The target was sporulation initiation phosphotransferase F from Bacilli, a relay protein in the signalling that starts spore formation.

Target sequence: MKGKVLIVDDQFGIRILLNEVLQKEGYDTYQAANGVHALEIVTKYSPDLVLLDMKIPGMDGIEILKRMKVIDPDIRVIIMTAYGELDMIQEAKELGALTHFAKPFDIDDIRAAVKKYIPISTN

Starting nanobody sequence: QVQLQESGGGLVQAGGSLRLSCAASGNIRSILFTGWYRQAPGKEREFVAGISSRGSTYYADSVKGRFTISRDNAKNTVYLQMNSLKPEDTAVYYCAVLIYENKGKIIVAEYWGQGTQVTVSS

The predicted pose of the binder on its target:
Amino acid sequence: MKGKVLIVDDQFGIRILLNEVLQKEGYDTYQAANGVHALEIVTKYSPDLVLLDMKIPGMDGIEILKRMKVIDPDIRVIIMTAYGELDMIQEAKELGALTHFAKPFDIDDIRAAVKKYIPISTN
Amino acid sequence: QVQLQESGGGLVQAGGSLRLSCAASGNIRSILFTGWYRQAPGKEREFVAGISSRGSTYYADSVKGRFTISRDNAKNTVYLQMNSLKPEDTAVYYCAVLIYENKGKIIVAEYWGQGTQVTVSS
């Protein structure tokens, strides 16, 4: 078992695209369209890695990141942001985000980052 | 670059029908997915229906059996046929596309329309 990845993005097409890419790499995948649902999934399924879109309308991405770390201090988070969001990126890194990606994004970079940062399973 | 124009919104009585259109122009050969989303005042934007470039269709549970998504490739237009409308369907409806670009890398970009109002009265 390669690990559990949660994809958080309100764009349905992005969720199904990344779900397919990551499932083909052998990960178990979960999807959430908003931060509230993402927190429910973190609580219920304990994903190893979260891809968190900070651009979701109506969502305070920094607050969601904080709450994820309260629920699971060991959870690994990669954020996705708009180009030029330097202050948000720095704040997320101070809260423990591993790295960031801008949108538009390169699929190969996402695949490589998940492989790099996901914990290695003993299974 | 892709430009999206939604149309077909308006005021309708409960039980009525509307057809929304999302016309795409620009670099449309690379569209992977077209979706409809809606946002009511004070609520989060939610997925309604979508269609992939290969023709697979997807629906939110709340609209299954009432809404139908379709595509006319000759007109580069995606339609959302909304039947048996309820007051709960009142929202601004947005069209969005997911674009694949190959410029030495596989780049994924998203574009959103301006929205069209749908109001369902009792």
């Amino acid at each position: 078992m390669k690990g559990k990845v949660l994809i958080v993005d309100d764009q349905f097409g992005i969720r199904i695209l990344l779900n397919e890419v990551l499932q083909k790499e052998g990960y178990d995948t979960y999807q959430a369209a908003n931060g509230v649902h993402a927190l429910e999934i973190v609580t219920k399924y304990s994903p190893d890695l979260v891809l968190l879109d900070m651009k979701i309308p109506g969502m305070d991405g920094i607050e969601i990141l904080k709450r994820m770390k309260v629920i699971d201090p060991d959870i690994r988070v990669i954020i996705m942001t708009a180009y030029g969001e330097l202050d948000m990126i720095q704040e997320a890194k101070e809260l423990g985000a591993l790295t960031h990606f801008a949108k538009p994004f390169d699929i190969d970079d996402i695949r490589a980052a998940v492989k790099k940062y996901i914990p290695i399973s003993t299974n | 670059q892709v430009q999206l124009q939604e149309s077909g919104g308006g005021l309708v009585q409960a039980g009525g029908s509307l057809r929304l259109s999302c016309a795409a122009s620009g670099n449309i050969r690379s569209i992977l997915f077209t979706g409809w989303y809606r946002q009511a005042p004070g609520k989060e934007r939610e997925f309604v229906a979508g269609i992939s470039s290969r023709g697979s269709t997807y629906y939110a549970d709340s609209v299954k059996g009432r809404f139908t998504i379709s595509r006319d490739n000759a007109k580069n237009t995606v339609y959302l046929q909304m039947n048996s409308l309820k007051p709960e369907d009142t929202a601004v409806y947005y069209c969005a596309v997911l674009i694949y670009e190959n410029k030495g890398k596989i780049i994924v970009a998203e574009y959103w329309g301006q929205g069209t109002q749908v109001t369902v009265s009792s």

The site combined a helical stretch of the target, including Phe12, Gly13, Ile14, Ile16, Leu17 and Glu20, with neighbouring loops, notably the one from Lys103 to Asp106 that leads into Ile107. Numbering is sequential along each chain, with no antibody scheme, and all replacements were in the binder. Every structure and binding outcome was computed rather than measured. The starting nanobody was the first baseline.

Round 1 changed phenylalanine 33 to tryptophan and lysine 105 to tyrosine, and predicted binding fell. The phenylalanine had rested on target Phe12, Gly13 and Ile16, whereas tryptophan met Leu17 in a different pose. Tyrosine gave up contact with target Asp106 and only grazed Ala82 and Tyr83. Either larger side chain may have displaced the binder.

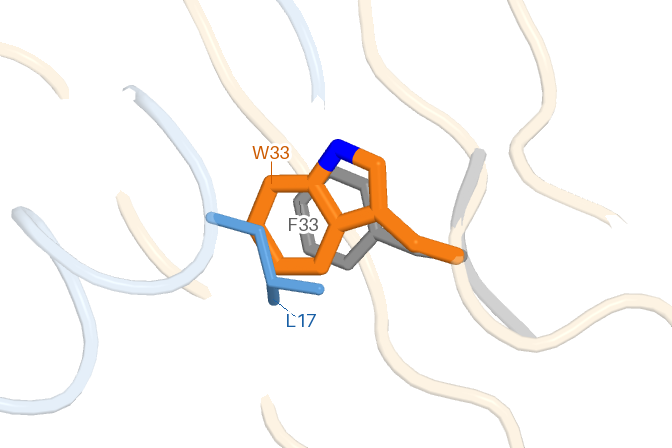
Phenylalanine 33 to tryptophan near target Leu17, with the old binder laid onto the new pose (old side chain gray, new orange, target residues blue). Each close-up shows one of several predicted models, with close polar atoms joined by dashes; the description keeps to bonds found in a majority of the models.

In round 2, tyrosine 58 to leucine with isoleucine 107 to lysine was a large predicted setback. The original residues had covered target Phe12 and Ile16, and Pro104 to Asp106, respectively. The variant could not be placed reliably, perhaps because two nonpolar contacts were disturbed together.

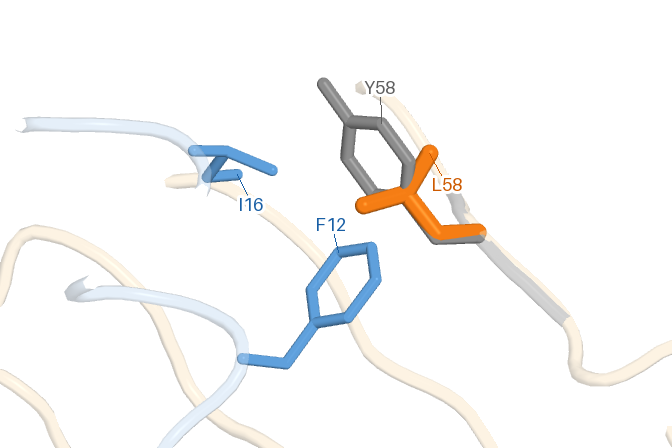
Tyrosine 58 to leucine near target Phe12 and Ile16, with the variant laid onto the earlier pose.

Round 3 made three replacements: leucine 98 to isoleucine, isoleucine 99 to alanine and isoleucine 106 to proline. Scoring suggested better binding, and this became the baseline. In CDR3, Ile98 kept target Gly13 and Ile14 and added Gln11 and Leu17, while position 99 stayed off the interface. Pro106 retained a backbone hydrogen bond to target Ile107 and added contact with Asp106 and Asp108, possibly also stiffening the loop.

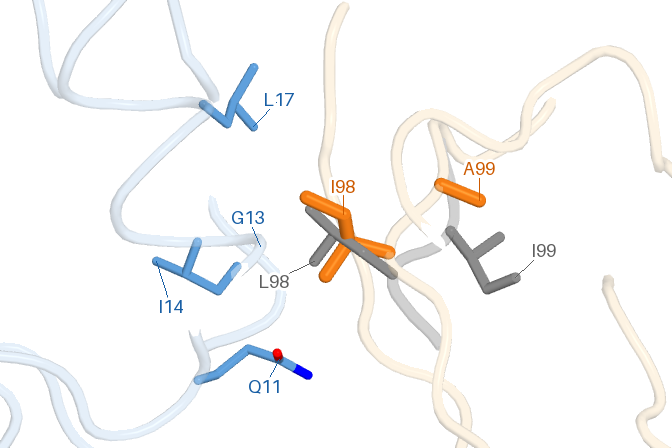
Leucine 98 to isoleucine and isoleucine 99 to alanine, with target Gln11, Gly13, Ile14 and Leu17.

Round 4 introduced leucine 32 to tyrosine and serine 52 to leucine, which raised predicted binding, and both were kept. Tyr32, in CDR1, preserved the contact with target Leu17 and added a hydrogen bond to Glu20, suiting a spot where nonpolar and charged surfaces meet. Leu52 only brushed target Ile16 and Glu20.

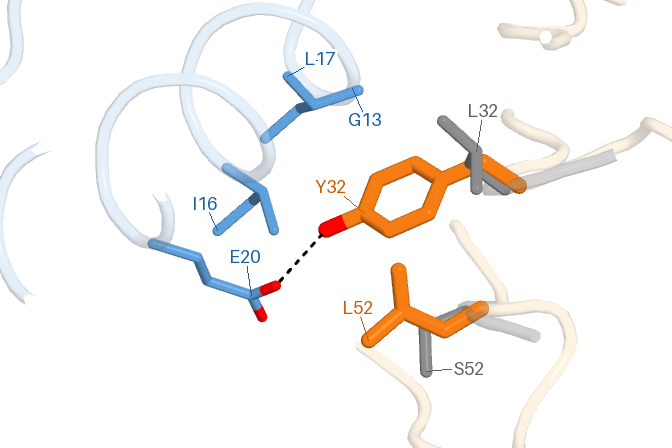
Leucine 32 to tyrosine and serine 52 to leucine, with target Gly13, Ile16, Leu17 and Glu20.

With round 5's threonine 57 to isoleucine, asparagine 102 to serine and glutamate 110 to leucine, binding was expected to decrease. Positions 57 and 102 made no lasting contact. Glu110, although near the like-charged target Asp9, had formed a salt bridge with target Lys103. Leucine cannot do that, a plausible cause of the decline.

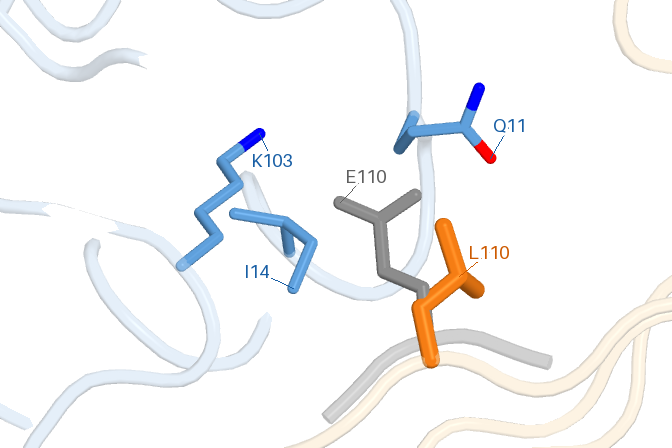
Glutamate 110 to leucine, with target Gln11, Ile14 and Lys103.

In round 6, lysine 105 to serine with valine 108 to proline was a predicted setback. Serine lost only a marginal contact with target Asp106. Proline still lay against target Leu17, Phe105 and Ile107 but, lacking an amide hydrogen, lost valine's backbone hydrogen bond to Phe105, which probably mattered more.

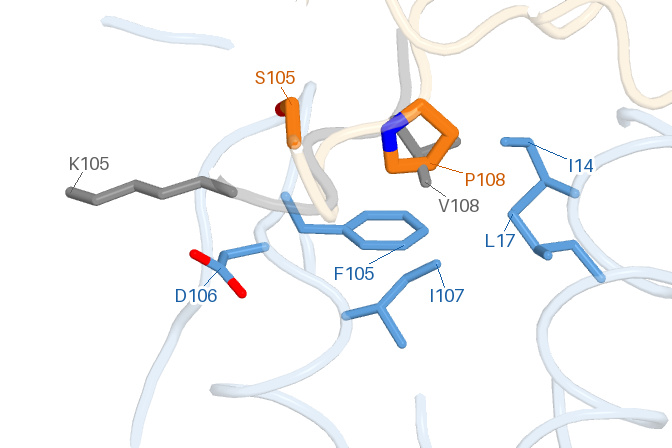
Valine 108 to proline and lysine 105 to serine, with target Leu17, Phe105, Asp106 and Ile107.

Round 7 changed serine 30 to glycine and serine 56 to arginine. Scoring suggested essentially unchanged binding, and the baseline stayed. Neither position engaged the target steadily before or after.

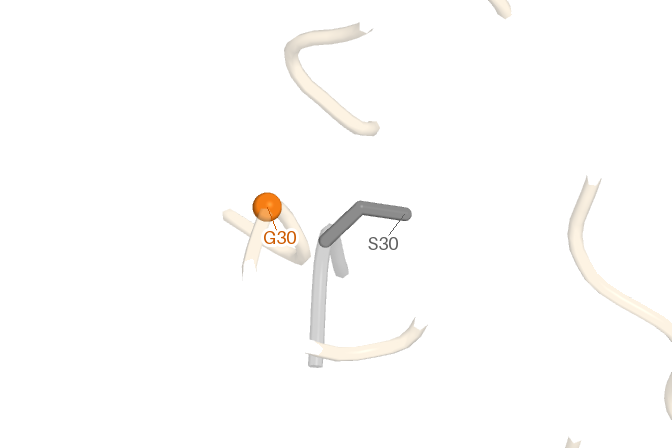
Serine 30 to glycine, with no target residue close enough to draw.

Round 8 introduced tyrosine 32 to tryptophan, tyrosine 58 to phenylalanine and valine 108 to leucine, sharply lowering predicted binding. Trp32 gained target Gly13 and Ile16 but lost the bond to Glu20. Phe58 kept its neighbours, and Leu108 added target Ile14. Extra contacts therefore did not ensure a better fit, and the larger side chains may have crowded the helix.

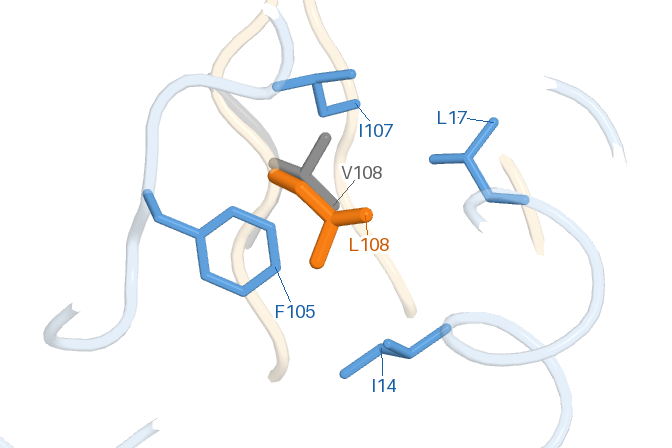
Valine 108 to leucine, with target Ile14, Leu17, Phe105 and Ile107.

After round 9's tyrosine 32 to leucine and isoleucine 98 to valine, binding was expected to drop steeply. Leucine kept target Leu17 but could not bond to Glu20, and the shorter valine no longer reached Gln11. Both plausibly left the surface less well covered.

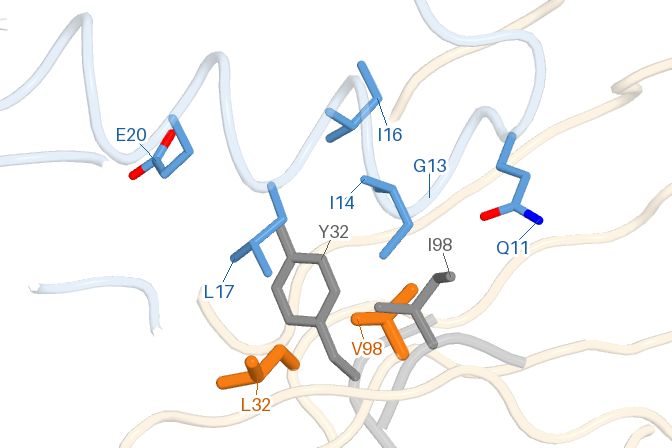
Isoleucine 98 to valine and tyrosine 32 to leucine, with target Gln11, Gly13, Ile14, Leu17 and Glu20.

In round 10, tyrosine 32 to leucine with glutamate 110 to histidine was a large predicted setback. Position 32 again lost target Glu20, and histidine touched Ile14 without bridging to Lys103. The backbone bond from binder Pro106 to target Ile107 also vanished, so the disturbance seemed to spread along CDR3.

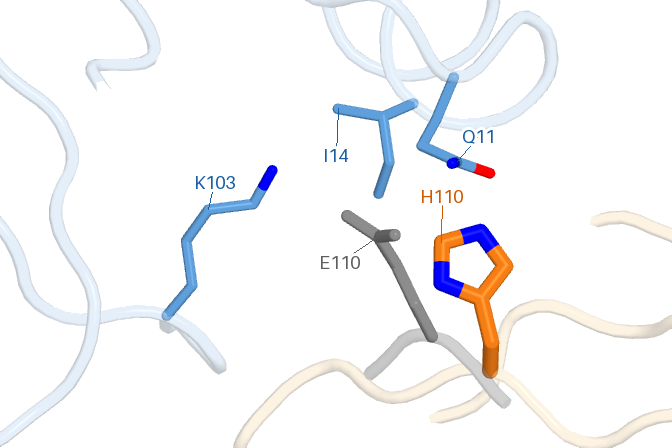
Glutamate 110 to histidine, with target Gln11, Ile14 and Lys103.

Round 11 changed lysine 103 to arginine and glycine 104 to isoleucine. Scoring suggested better binding, and both entered the baseline. Neither CDR3 position made steady contact before or after, so contacts did not explain the gain. Replacing a flexible glycine may have steadied the loop.

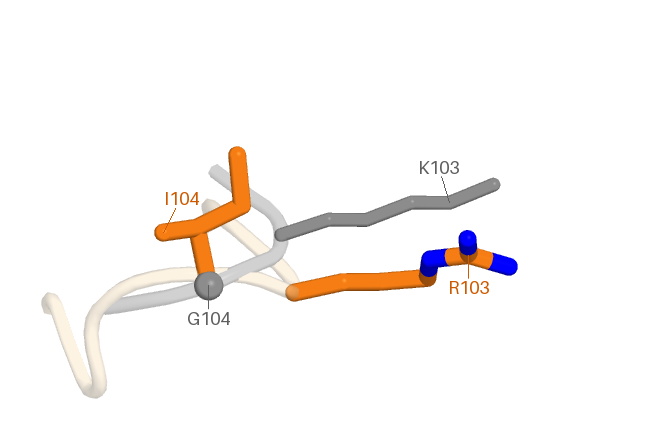
Lysine 103 to arginine and glycine 104 to isoleucine, with no target residue close enough to draw.

Round 12 introduced tyrosine 100 to arginine and lysine 105 to arginine, greatly lowering predicted binding. Arg105 formed salt bridges with target Asp106 and Asp109, but position 100 lost its contact with target Ile107. Exposed charge pairs, which compete with water, may have been poor compensation for a ring against nonpolar surface.

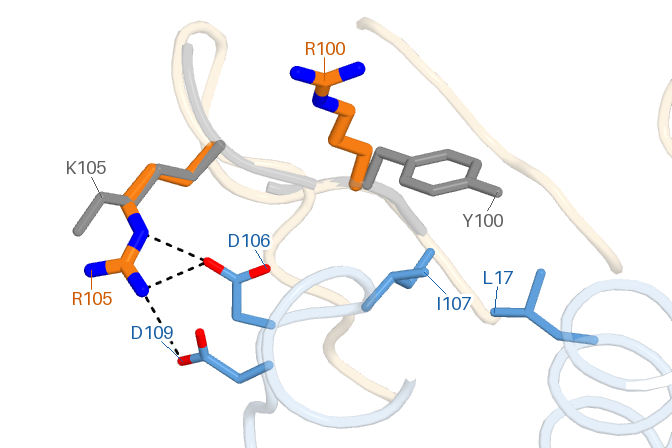
Lysine 105 and tyrosine 100, each to arginine, with target Leu17, Asp106, Ile107 and Asp109.

With round 13's arginine 54 to serine, serine 56 to arginine and alanine 109 to glutamate, binding was expected to decrease. Serine removed a CDR2 salt bridge to target Glu20, and glutamate only skimmed target Pro104, where alanine had sat closely. These were the likelier causes, since Arg56 made no steady contact and had been tolerated earlier.

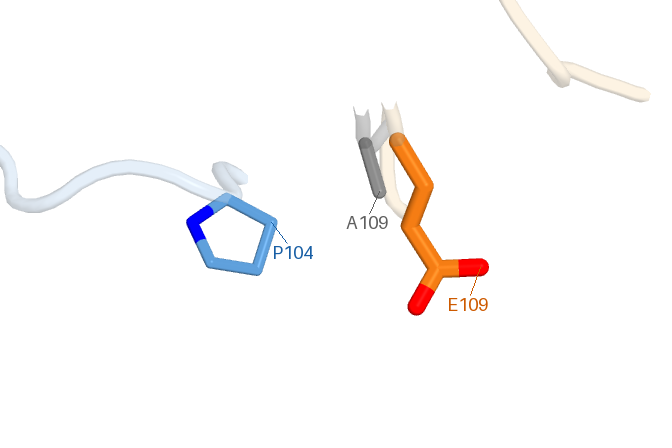
Alanine 109 to glutamate, beside target Pro104.

In round 14, tyrosine 58 to tryptophan with isoleucine 98 to methionine was a large predicted setback. No dependable pose emerged. The old residues had covered target Phe12 and Ile16, and Gly13 and Ile14, respectively, where a broader ring or longer chain may have fitted poorly.

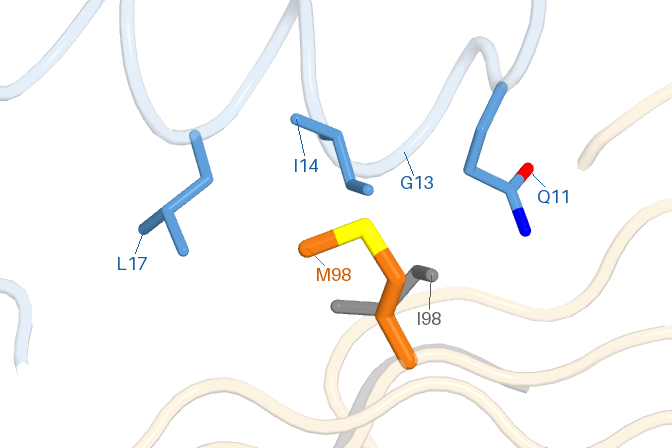
Isoleucine 98 to methionine, with target Gln11, Gly13, Ile14 and Leu17.

Round 15 changed threonine 57 to isoleucine and glutamate 101 to isoleucine. Scoring suggested about the same binding, and neither was kept. Ile101 met target Pro104 more fully than glutamate had, while binder Tyr58 lost target Ile16. Position 57 remained out of contact.

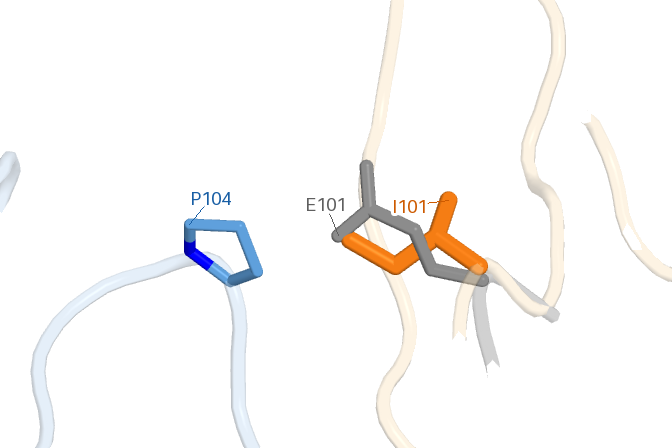
Glutamate 101 to isoleucine, beside target Pro104.

Round 16 introduced tyrosine 32 to phenylalanine and phenylalanine 33 to tyrosine, leaving predicted binding intact and the baseline in place. Phe32 lost the bond to target Glu20 but lay on Ile16 and Leu17, while Tyr33 kept Phe12 and Gly13. This suggested that the ring at position 32 mattered more than its hydroxyl.

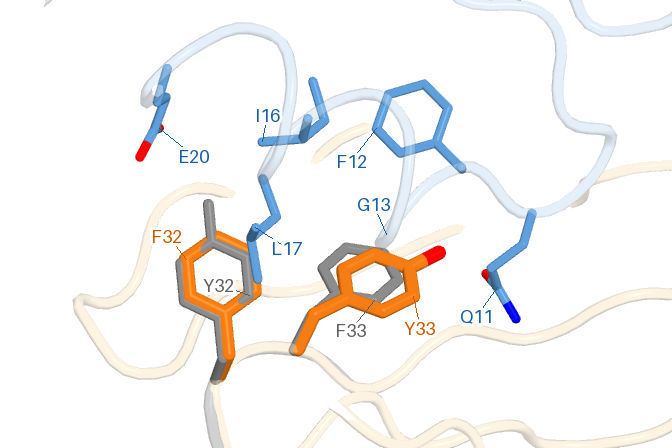
Tyrosine 32 to phenylalanine and phenylalanine 33 to tyrosine, with target Phe12, Gly13, Ile16, Leu17 and Glu20.

After round 17's arginine 54 to histidine, tyrosine 58 to phenylalanine and isoleucine 107 to proline, binding was expected to fall heavily. The three positions lost target Glu20, Ile16 and Asp106, respectively. Binder Pro106 also lost its backbone bond to target Ile107, perhaps because consecutive prolines distorted the loop.

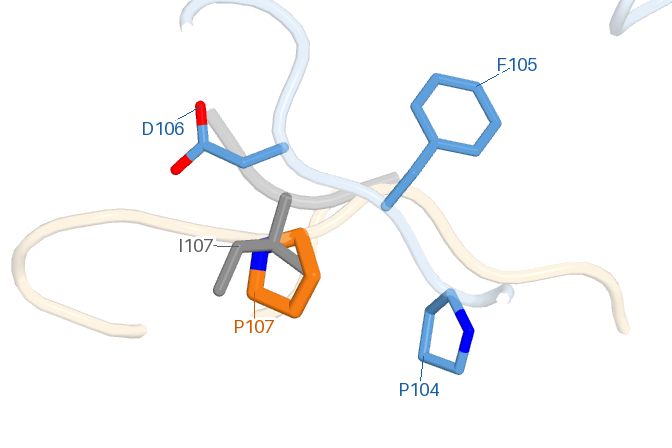
Isoleucine 107 to proline, with target Pro104, Phe105 and Asp106.

The best design came from round 11. It carried Tyr32, Leu52, Ile98, Ala99, Arg103, Ile104 and Pro106, and was predicted to bind far better than the start, with a confidently modelled interface.

Final sequence: QVQLQESGGGLVQAGGSLRLSCAASGNIRSIYFTGWYRQAPGKEREFVAGILSRGSTYYADSVKGRFTISRDNAKNTVYLQMNSLKPEDTAVYYCAVIAYENRIKPIVAEYWGQGTQVTVSS

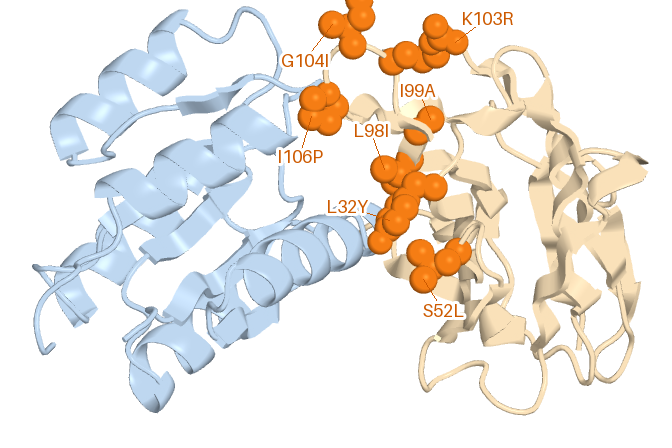
The final complex, with the target pale blue, the binder pale orange and side chains that differ from the start as orange spheres.

For this target, the predictions favored well-fitted nonpolar cover of the helix: phenylalanine or tyrosine at binder positions 32 and 33, tyrosine at 58 and isoleucine at 98. Framework Tyr37 and Phe47, never varied, met target Gln11 and Phe12. Along the target's Pro104 to Asp108 stretch, the predictions favored binder Tyr100, Pro106, Ile107, Val108 and a small Ala109, with backbone hydrogen bonds from 106 and 108. At the edges, they favored binder Arg54 opposite target Glu20 and binder Glu110 opposite target Lys103.

Because replacements always came in groups, individual preferences remain inferences. The predictions argued against tryptophan at binder positions 32, 33 or 58, leucine at 32, proline at 107 or 108, charge in place of nonpolar contacts, and loss of either edge salt bridge.